Nanobody replacements against a Xanthomonadales DUF6869 protein

The surface this nanobody covers is a patch of helices and loops where tryptophans and leucines lie beside acidic and other polar side chains. It belongs to the target, a DUF6869 domain-containing protein from Xanthomonadales. All structures and effects on binding described here are computational predictions, not measurements.

The target sequence, possibly one domain of the full protein: MPLEPELIAAWADAYIRESAKDRDRTKTSDDWWAVADLMLPKTLDNAENAWQVIHAVLARKPSDRVISVLAAGPLEDLIAAFGPEFIDRIEQAAKQDPAFRHLLGGVWKRSTDAVWARIERARGAVW

The starting binder: QVQLQESGGGLVQPGGSLRLSCAASGTFSLIYSLGWYRQAPGKERELVASIASNGITKYAESVEGRFTISRDNVKNTLYLQMNSLKPEDTAMYYCRDLRRGSWGQGTQVTVSS

Backbone model:
């Protein structure tokens, strides 16, 4: 079940705040949950929330630091755990949204060969 | 909406242990990210332990190694096991739904000889 738009928006704001910090990551913080909850999704519902929050974060046009963290963390984890379930939507998003196509350039291979081949075709420049 | 109710506080000697519970009810049927906060007299409320929806935990430096956050998804209950308690752990303890921002009413923990 997708979350209400207000909760997705608040989550994206918290993610940007936490991801932009250069801080000691061994200790908890008020916004730590926003990063932690997007990592290593275990259910399809968690993956769907991650998908919604990733797009909400991109829509806010955050800094390059946040973009790097978003690609290497949440998006990469989503593809690794639920690549087959999301690959059609990933291809479509990459065609329609230059920011998402750019984001894919920061993802490393942790998926099956079949999913990865489609990621490589969908992405723009590797960075 | 989620409703949170803490319990398990009390008076304990230094070096002792307590287990706090936080029961979640209402429309909240899935555990999201949850946290335990505490507020000592004259101090700001501080986050001491967090658990993410995927089960990963984090602690404030002041309680690491002594406190353990956990949850039981069947009972919709969050726990804080507090060991090796010190007088400076004396505070009102609150649970919080970190995603929604909801607070419990609190349970008092007093550590004194």
């Amino acid at each position: 079940m997708p979350l209400e738009p207000e909760l997705i928006a608040a989550w994206a704001d918290a993610y940007i705040r936490e991801s932009a910090k250069d801080r000691d990551r061994t200790k908890t913080s008020d916004d730590w949950w926003a990063v932690a909850d997007l990592m290593l999704p275990k259910t399809l519902d968690n993956a769907e929330n991650a998908w919604q929050v990733i797009h909400a974060v991109l829509a806010r046009k955050p800094s390059d630091r946040v973009i790097s963290v978003l690609a290497a963390g949440p998006l990469e984890d989503l593809i690794a755990a639920f690549g087959p379930e999301f690959i059609d939507r990933i291809e479509q998003a990459a065609k329609q949204d230059p920011a998402f196509r750019h984001l894919l350039g920061g993802v490393w291979k942790r998926s099956t060969d079949a999913v990865w081949a489609r990621i490589e075709r969908a992405r723009g420049a590797v960075w | 909406q989620v409703q949170l109710q803490e319990s398990g506080g009390g008076l304990v000697q230094p070096g002792g242990s307590l287990r706090l519970s936080c029961a979640a009810s209402g429309t909240f049927s899935l555990i999201y990210s949850l946290g335990w906060y505490r507020q000592a007299p004259g101090k700001e409320r501080e986050l001491v332990a967090s658990i993410a929806s995927n089960g990963i935990t984090k602690y404030a430096e002041s309680v690491e190694g002594r406190f353990t956050i956990s949850r039981d998804n069947v009972k919709n209950t969050l726990y804080l096991q507090m060991n090796s308690l010190k007088p400076e752990d004396t505070a009102m303890y609150y649970c919080r739904d970190l995603r929604r921002g909801s607070w419990g009413q609190g349970t008092q923990v007093t550590v004194s000889s």

Residues are numbered sequentially along each chain, not by an antibody scheme. Each mutant is made from the running best, initially the starting binder, and compared with it.

Binder Tyr59, in CDR2, only grazes target Lys27 and Thr28. What would you anticipate for binding from Tyr59 to Phe?

Result: A large predicted decline. The mutant cannot be placed on the target with confidence. Phenylalanine lacks only the hydroxyl, and the tyrosine's faint contacts do not explain why removing it costs so much.

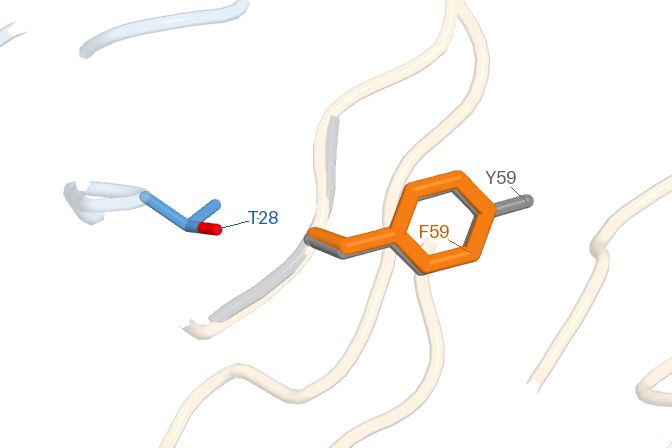
Binder Tyr59 to Phe near target Thr28, with the old side chain in gray, the new one in orange and the target in blue. In every panel, a dashed line is a polar contact in that particular model; the discussion ignores those that don't recur across predictions.

Binder Leu98, in CDR3, rests against target Trp33. What does Leu98 to Tyr do to binding?

Result: It impairs predicted binding. Tyrosine still meets Trp33, but hydrogen bonds to target Thr28 and Asp30 disappear while others form to Asp37 and Asn46. Making room for the larger ring may loosen the hold on the loop carrying Thr28 and Asp30.

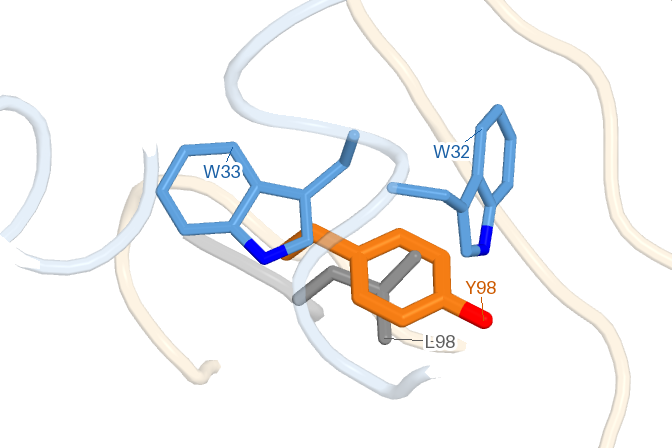
Binder Leu98 to Tyr beside target Trp32 and Trp33.

Binder Ile51, in CDR2, hardly reaches target Trp32. Is Ile51 to Leu bad news for binding?

Result: Yes, the prediction is worse. Leucine is just as marginal a contact, and small gains elsewhere, at target Lys27 and Leu3, do not explain the decline. The branching of isoleucine may matter to the shape of CDR2 itself.

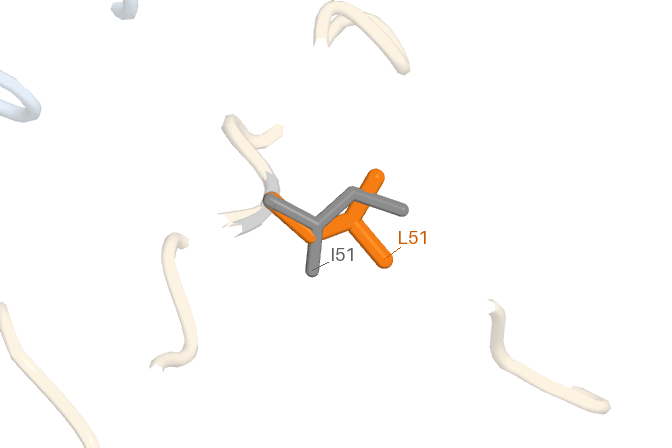
Binder Ile51 to Leu, with no target residue near enough to draw.

Binder Arg99, in CDR3, lies against target Trp11 and Trp33 and forms a salt bridge with Asp37. Does Arg99 to Ile damage binding?

Result: It does not; predicted binding improves greatly, and this mutant becomes the running best. Isoleucine keeps both tryptophan contacts without the salt bridge. Binder Tyr32 now packs against target Trp11 and Asp37 and hydrogen bonds to Asn46, although contacts with Arg25, Thr28 and Ser29 are lost. A shorter, uncharged side chain probably fits better here and lets Tyr32 settle in.

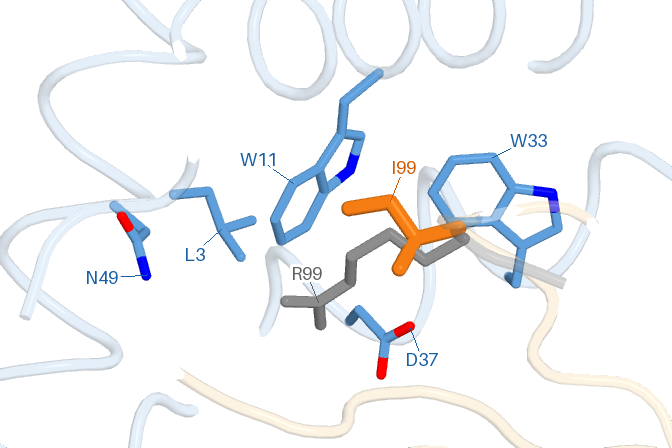
Binder Arg99 to Ile among target Leu3, Trp11, Trp33, Asp37 and Asn49.

Binder Ser33, in CDR1, touches target Trp33 and hydrogen bonds to Asp37 through both its backbone and its side chain. Would Ser33 to Pro count as an affinity-maturing change?

Result: No, it erodes predicted affinity. Proline keeps the Trp33 contact but has neither a backbone NH nor a hydroxyl to offer Asp37. Losing those bonds probably explains why the binder shifts and its Tyr32 gives up its recent gains.

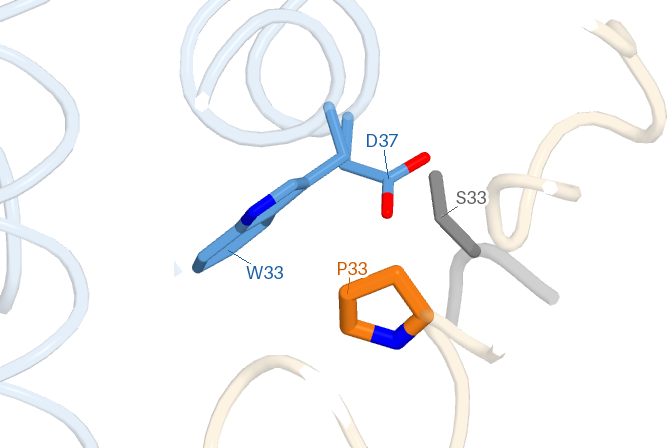
Binder Ser33 to Pro beside target Trp33 and Asp37.

Binder Ile99 contacts target Trp11 and Trp33. Does Ile99 to Ala leave binding intact?

Result: No, modelled binding is much weaker. Alanine reaches only Trp33, and binder Tyr32 loses its hydrogen bond to target Asn46. New salt bridges to target Glu4 and Asp30 do not compensate. A lone methyl group is likely too small to fill the space or support Tyr32.

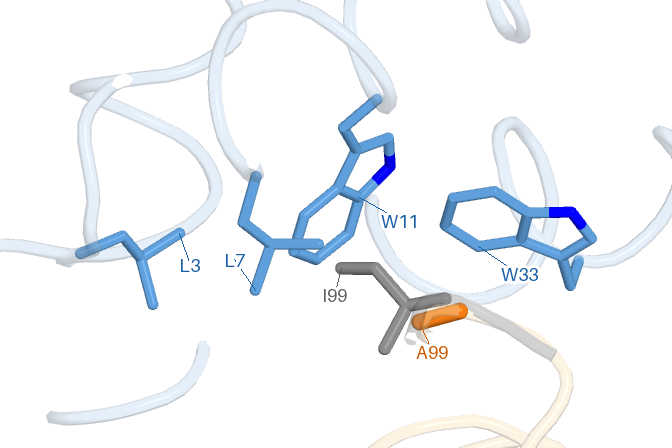
Binder Ile99 to Ala among target Leu3, Leu7, Trp11 and Trp33.

Binder Leu30, in CDR1, brushes target Met1, Leu3, Asp45, Asn46 and Asn49. If you tried Leu30 to Asp, what outcome would you expect?

Result: Essentially no predicted change, so leucine stays. Aspartate gains a hydrogen bond to Asn46 but brings its negative charge close to Asp45, and some packing on target Thr28 and Trp32 is lost. The gain and the costs may roughly cancel.

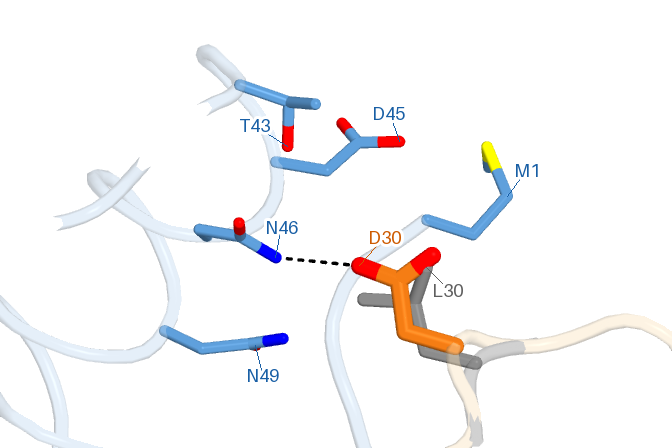
Binder Leu30 to Asp near target Met1, Asp45, Asn46 and Asn49.

Binder Ile99 still sits against target Trp11 and Trp33. How does Ile99 to Gln affect binding?

Result: It leaves computed binding about the same, and isoleucine is kept. Like alanine, glutamine packs only against Trp33, but the rest of the interface is undisturbed. This suggests that moderate bulk without charge matters more than strict hydrophobicity or direct contact with Trp11.

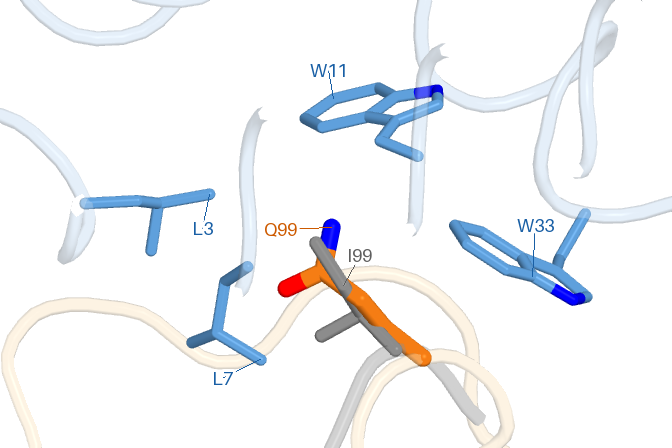
Binder Ile99 to Gln among target Leu3, Leu7, Trp11 and Trp33.

Binder Asn54, in CDR2, hydrogen bonds to the backbone of target Ala36 and Met39. Might Asn54 to Asp be bad news for binding?

Result: Yes, it is predicted to be very bad news. Aspartate makes neither bond and merely skims target Leu40 and Lys42, while packing on Leu3, Leu7 and Ala36 is lost elsewhere. The likely reason is that an amide can donate hydrogen bonds to backbone carbonyls and a carboxylate cannot.

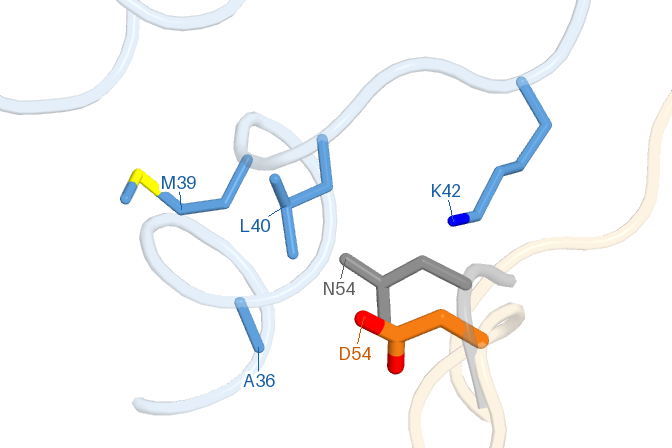
Binder Asn54 to Asp near target Ala36, Met39, Leu40 and Lys42.

Binder Tyr32, in CDR1, packs against target Leu3, Trp11 and Asp37 and hydrogen bonds to Asn46 and Asn49. Does Tyr32 to Trp harm binding?

Result: It does; predicted binding suffers badly. Of those five partners, tryptophan keeps only Leu3. The site appears to suit a single ring tipped with a hydroxyl, which the bulkier indole cannot imitate.

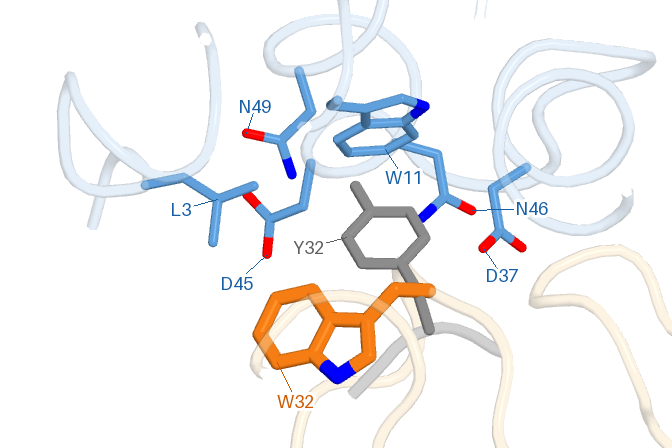
Binder Tyr32 to Trp among target Leu3, Trp11, Asp37, Asn46 and Asn49.

Binder Asn54 holds the target backbone at Ala36 and Met39. Would Asn54 to Met mature affinity?

Result: No, computed affinity falls sharply. Methionine lies against target Asp37 and Leu40 but makes neither backbone bond. Binder Tyr32 and Ser33 each lose a hydrogen bond as well. Added packing seems a poor substitute for a hydrogen bond donor here.

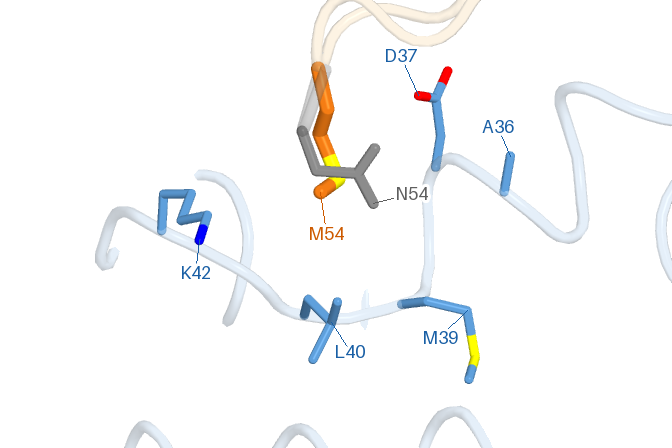
Binder Asn54 to Met near target Ala36, Asp37, Met39 and Leu40.

Binder Ser33 nestles against target Trp33 and bonds twice to Asp37. Does binding survive Ser33 to Lys intact?

Result: No, it is predicted to be severely impaired, and no reliable bound arrangement emerges. Although lysine could in principle pair with Asp37, it is probably too long for the space that serine occupies.

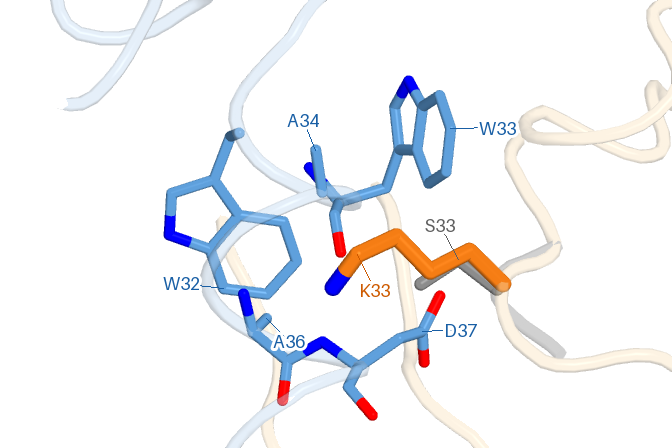
Binder Ser33 to Lys, laid onto the earlier design's pose, near target Trp32, Trp33, Ala36 and Asp37.

Binder Leu30 has only glancing contact with the target, around Met1, Leu3 and Asp45. What would you anticipate from Leu30 to Val?

Result: Essentially no change in predicted binding, and leucine again stays. Valine packs against Leu3 and binder Ser29 meets Met1, while one contact each with target Trp32 and Asp37 is lost. With aspartate also tolerated, this looks like a permissive position at the rim.

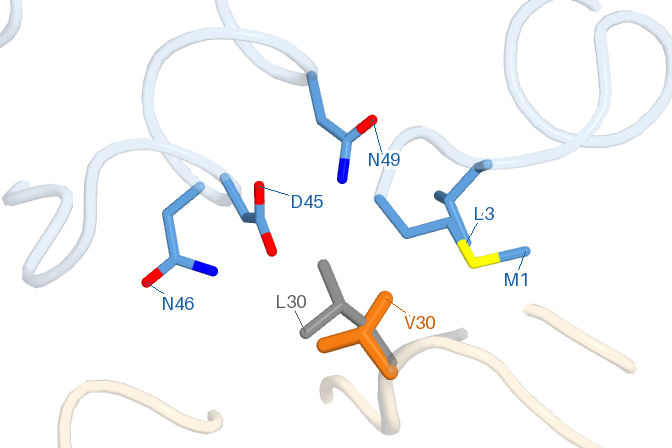
Binder Leu30 to Val near target Met1, Leu3, Asp45, Asn46 and Asn49.

Binder Ser33, next to target Trp33, offers Asp37 both its hydroxyl and its backbone NH. What does Ser33 to Asn do to binding?

Result: It weakens modelled binding. Asparagine touches both target residues and keeps the backbone bond, but the side-chain bond is gone. Even this modest enlargement seems to spoil the paired grip on Asp37.

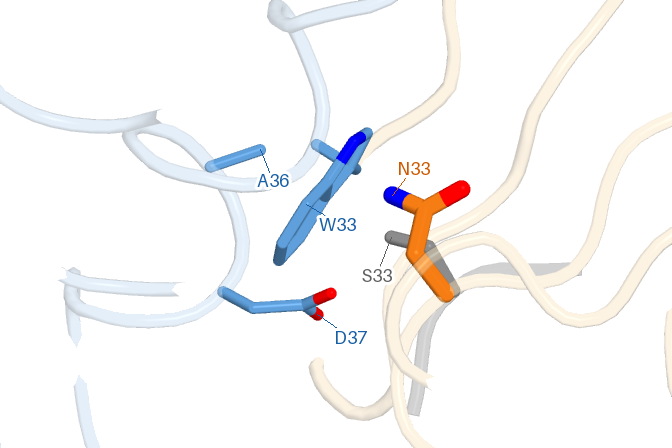
Binder Ser33 to Asn beside target Trp33, Ala36 and Asp37.

Binder Lys58, in CDR2, leans on target Trp32. Is Lys58 to Gly bad news for binding?

Result: No, it is good news in the prediction, and this mutant becomes the running best. Glycine itself has little contact, but binder Tyr59 gains a backbone-to-backbone hydrogen bond with target Thr26, binder Ser50 bonds to Thr28, and binder Leu47 meets Ser29. Removing the long side chain may let this target loop lie closer, outweighing the loss of the bonds from binder Ser53 to target Asp37.

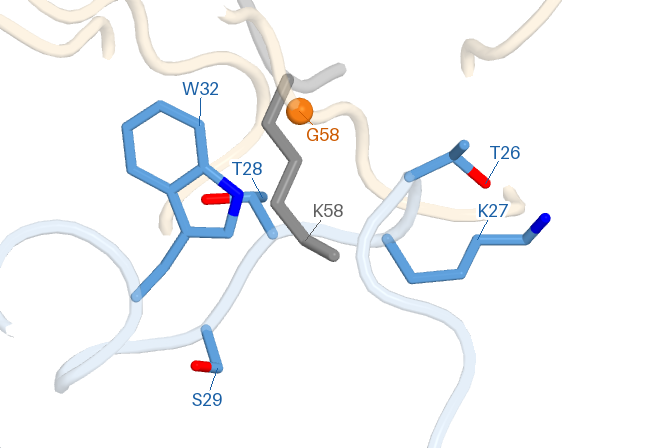
Binder Lys58 to Gly near target Thr26, Lys27, Thr28, Ser29 and Trp32.

Binder Ala52, in CDR2, is tucked against target Trp32 and Ala36. Does Ala52 to Leu damage binding?

Result: It does; computed binding suffers greatly. Leucine adds contact with target Asp37, and binder Ser53 regains its bonds there, but the binder shifts and its Tyr32 and Ser33 lose packing. The extra bulk probably levers CDR1 out of position.

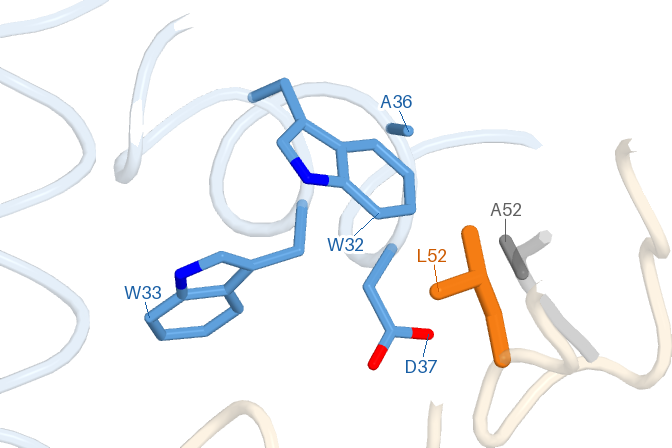
Binder Ala52 to Leu beside target Trp32, Trp33, Ala36 and Asp37.

Binder Asn54 now touches target Lys42 as well as bonding to the backbone of Ala36 and Met39. Would Asn54 to Trp be an affinity-maturing replacement?

Result: No, predicted affinity stays about flat, so asparagine is kept. Tryptophan retains the Ala36 bond and packs against target Leu40. Its ring NH is a donor that aspartate and methionine lack, which may explain the tolerance, although those two were tried before Lys58 to Gly.

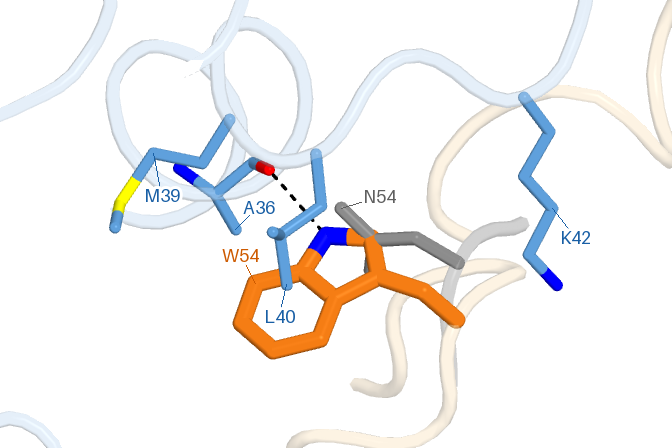
Binder Asn54 to Trp near target Ala36, Met39, Leu40 and Lys42.

Binder Ser33 still touches target Trp33 and bonds twice to Asp37. With Gly58 now in the binder, does Ser33 to Asn leave binding intact?

Result: No, and this time the predicted loss is large. Asparagine packs against both residues and makes a side-chain bond to Asp37, but loses the backbone one. The bond between binder Tyr59 and target Thr26 also goes. In either setting, asparagine seems able to supply only one of serine's two bonds.

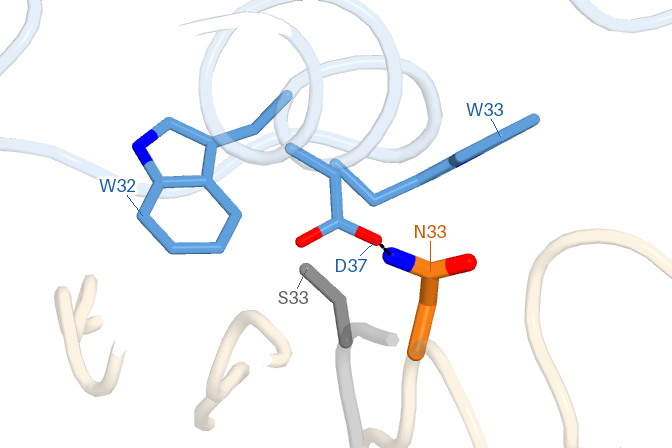
Binder Ser33 to Asn beside target Trp32, Trp33 and Asp37.

The best design overall carries Arg99 to Ile and Lys58 to Gly. It is predicted to bind far better than the starting binder, with a confidently modelled interface.

Its sequence: QVQLQESGGGLVQPGGSLRLSCAASGTFSLIYSLGWYRQAPGKERELVASIASNGITGYAESVEGRFTISRDNVKNTLYLQMNSLKPEDTAMYYCRDLIRGSWGQGTQVTVSS

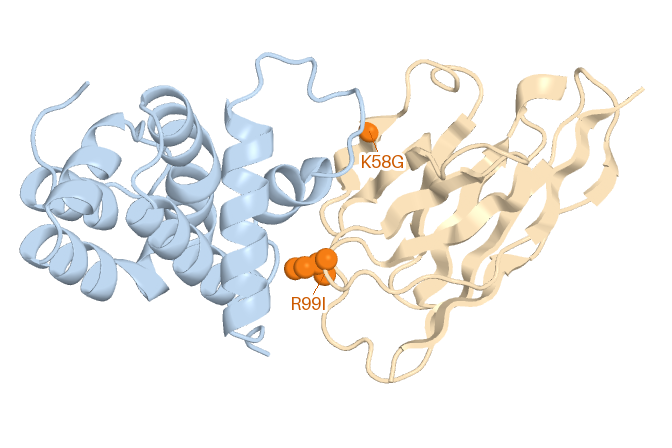
The whole final complex, with the target in pale blue, the binder in pale orange and the side chains that differ from the start as orange spheres.

The predictions favor a binder that covers the target's tryptophans with closely fitting, uncharged side chains. Binder Leu98 and Ile99 cover target Trp33, while binder Ser50, Ala52 and Ile56 cover Trp32. Position 99 does best with a medium-sized neutral residue, isoleucine or glutamine, even at the price of a salt bridge.

Around this core, they favor precise hydrogen bonds: binder Tyr32 to target Asn46 and Asn49, binder Ser33 twice to Asp37, and a side-chain donor at binder position 54, asparagine or tryptophan, to the backbone of Ala36. Glycine at binder position 58 appears to help the neighboring backbone pair with target Thr26 and Thr28, while position 30 accepts some variety.

What they disfavor in the binder is extra bulk at positions 32, 33, 52 and 98, proline at 33, arginine or alanine at 99, and a side chain that cannot donate a hydrogen bond at 54. Ile51 and Tyr59 are best kept too, since even conservative replacements there lower predicted binding.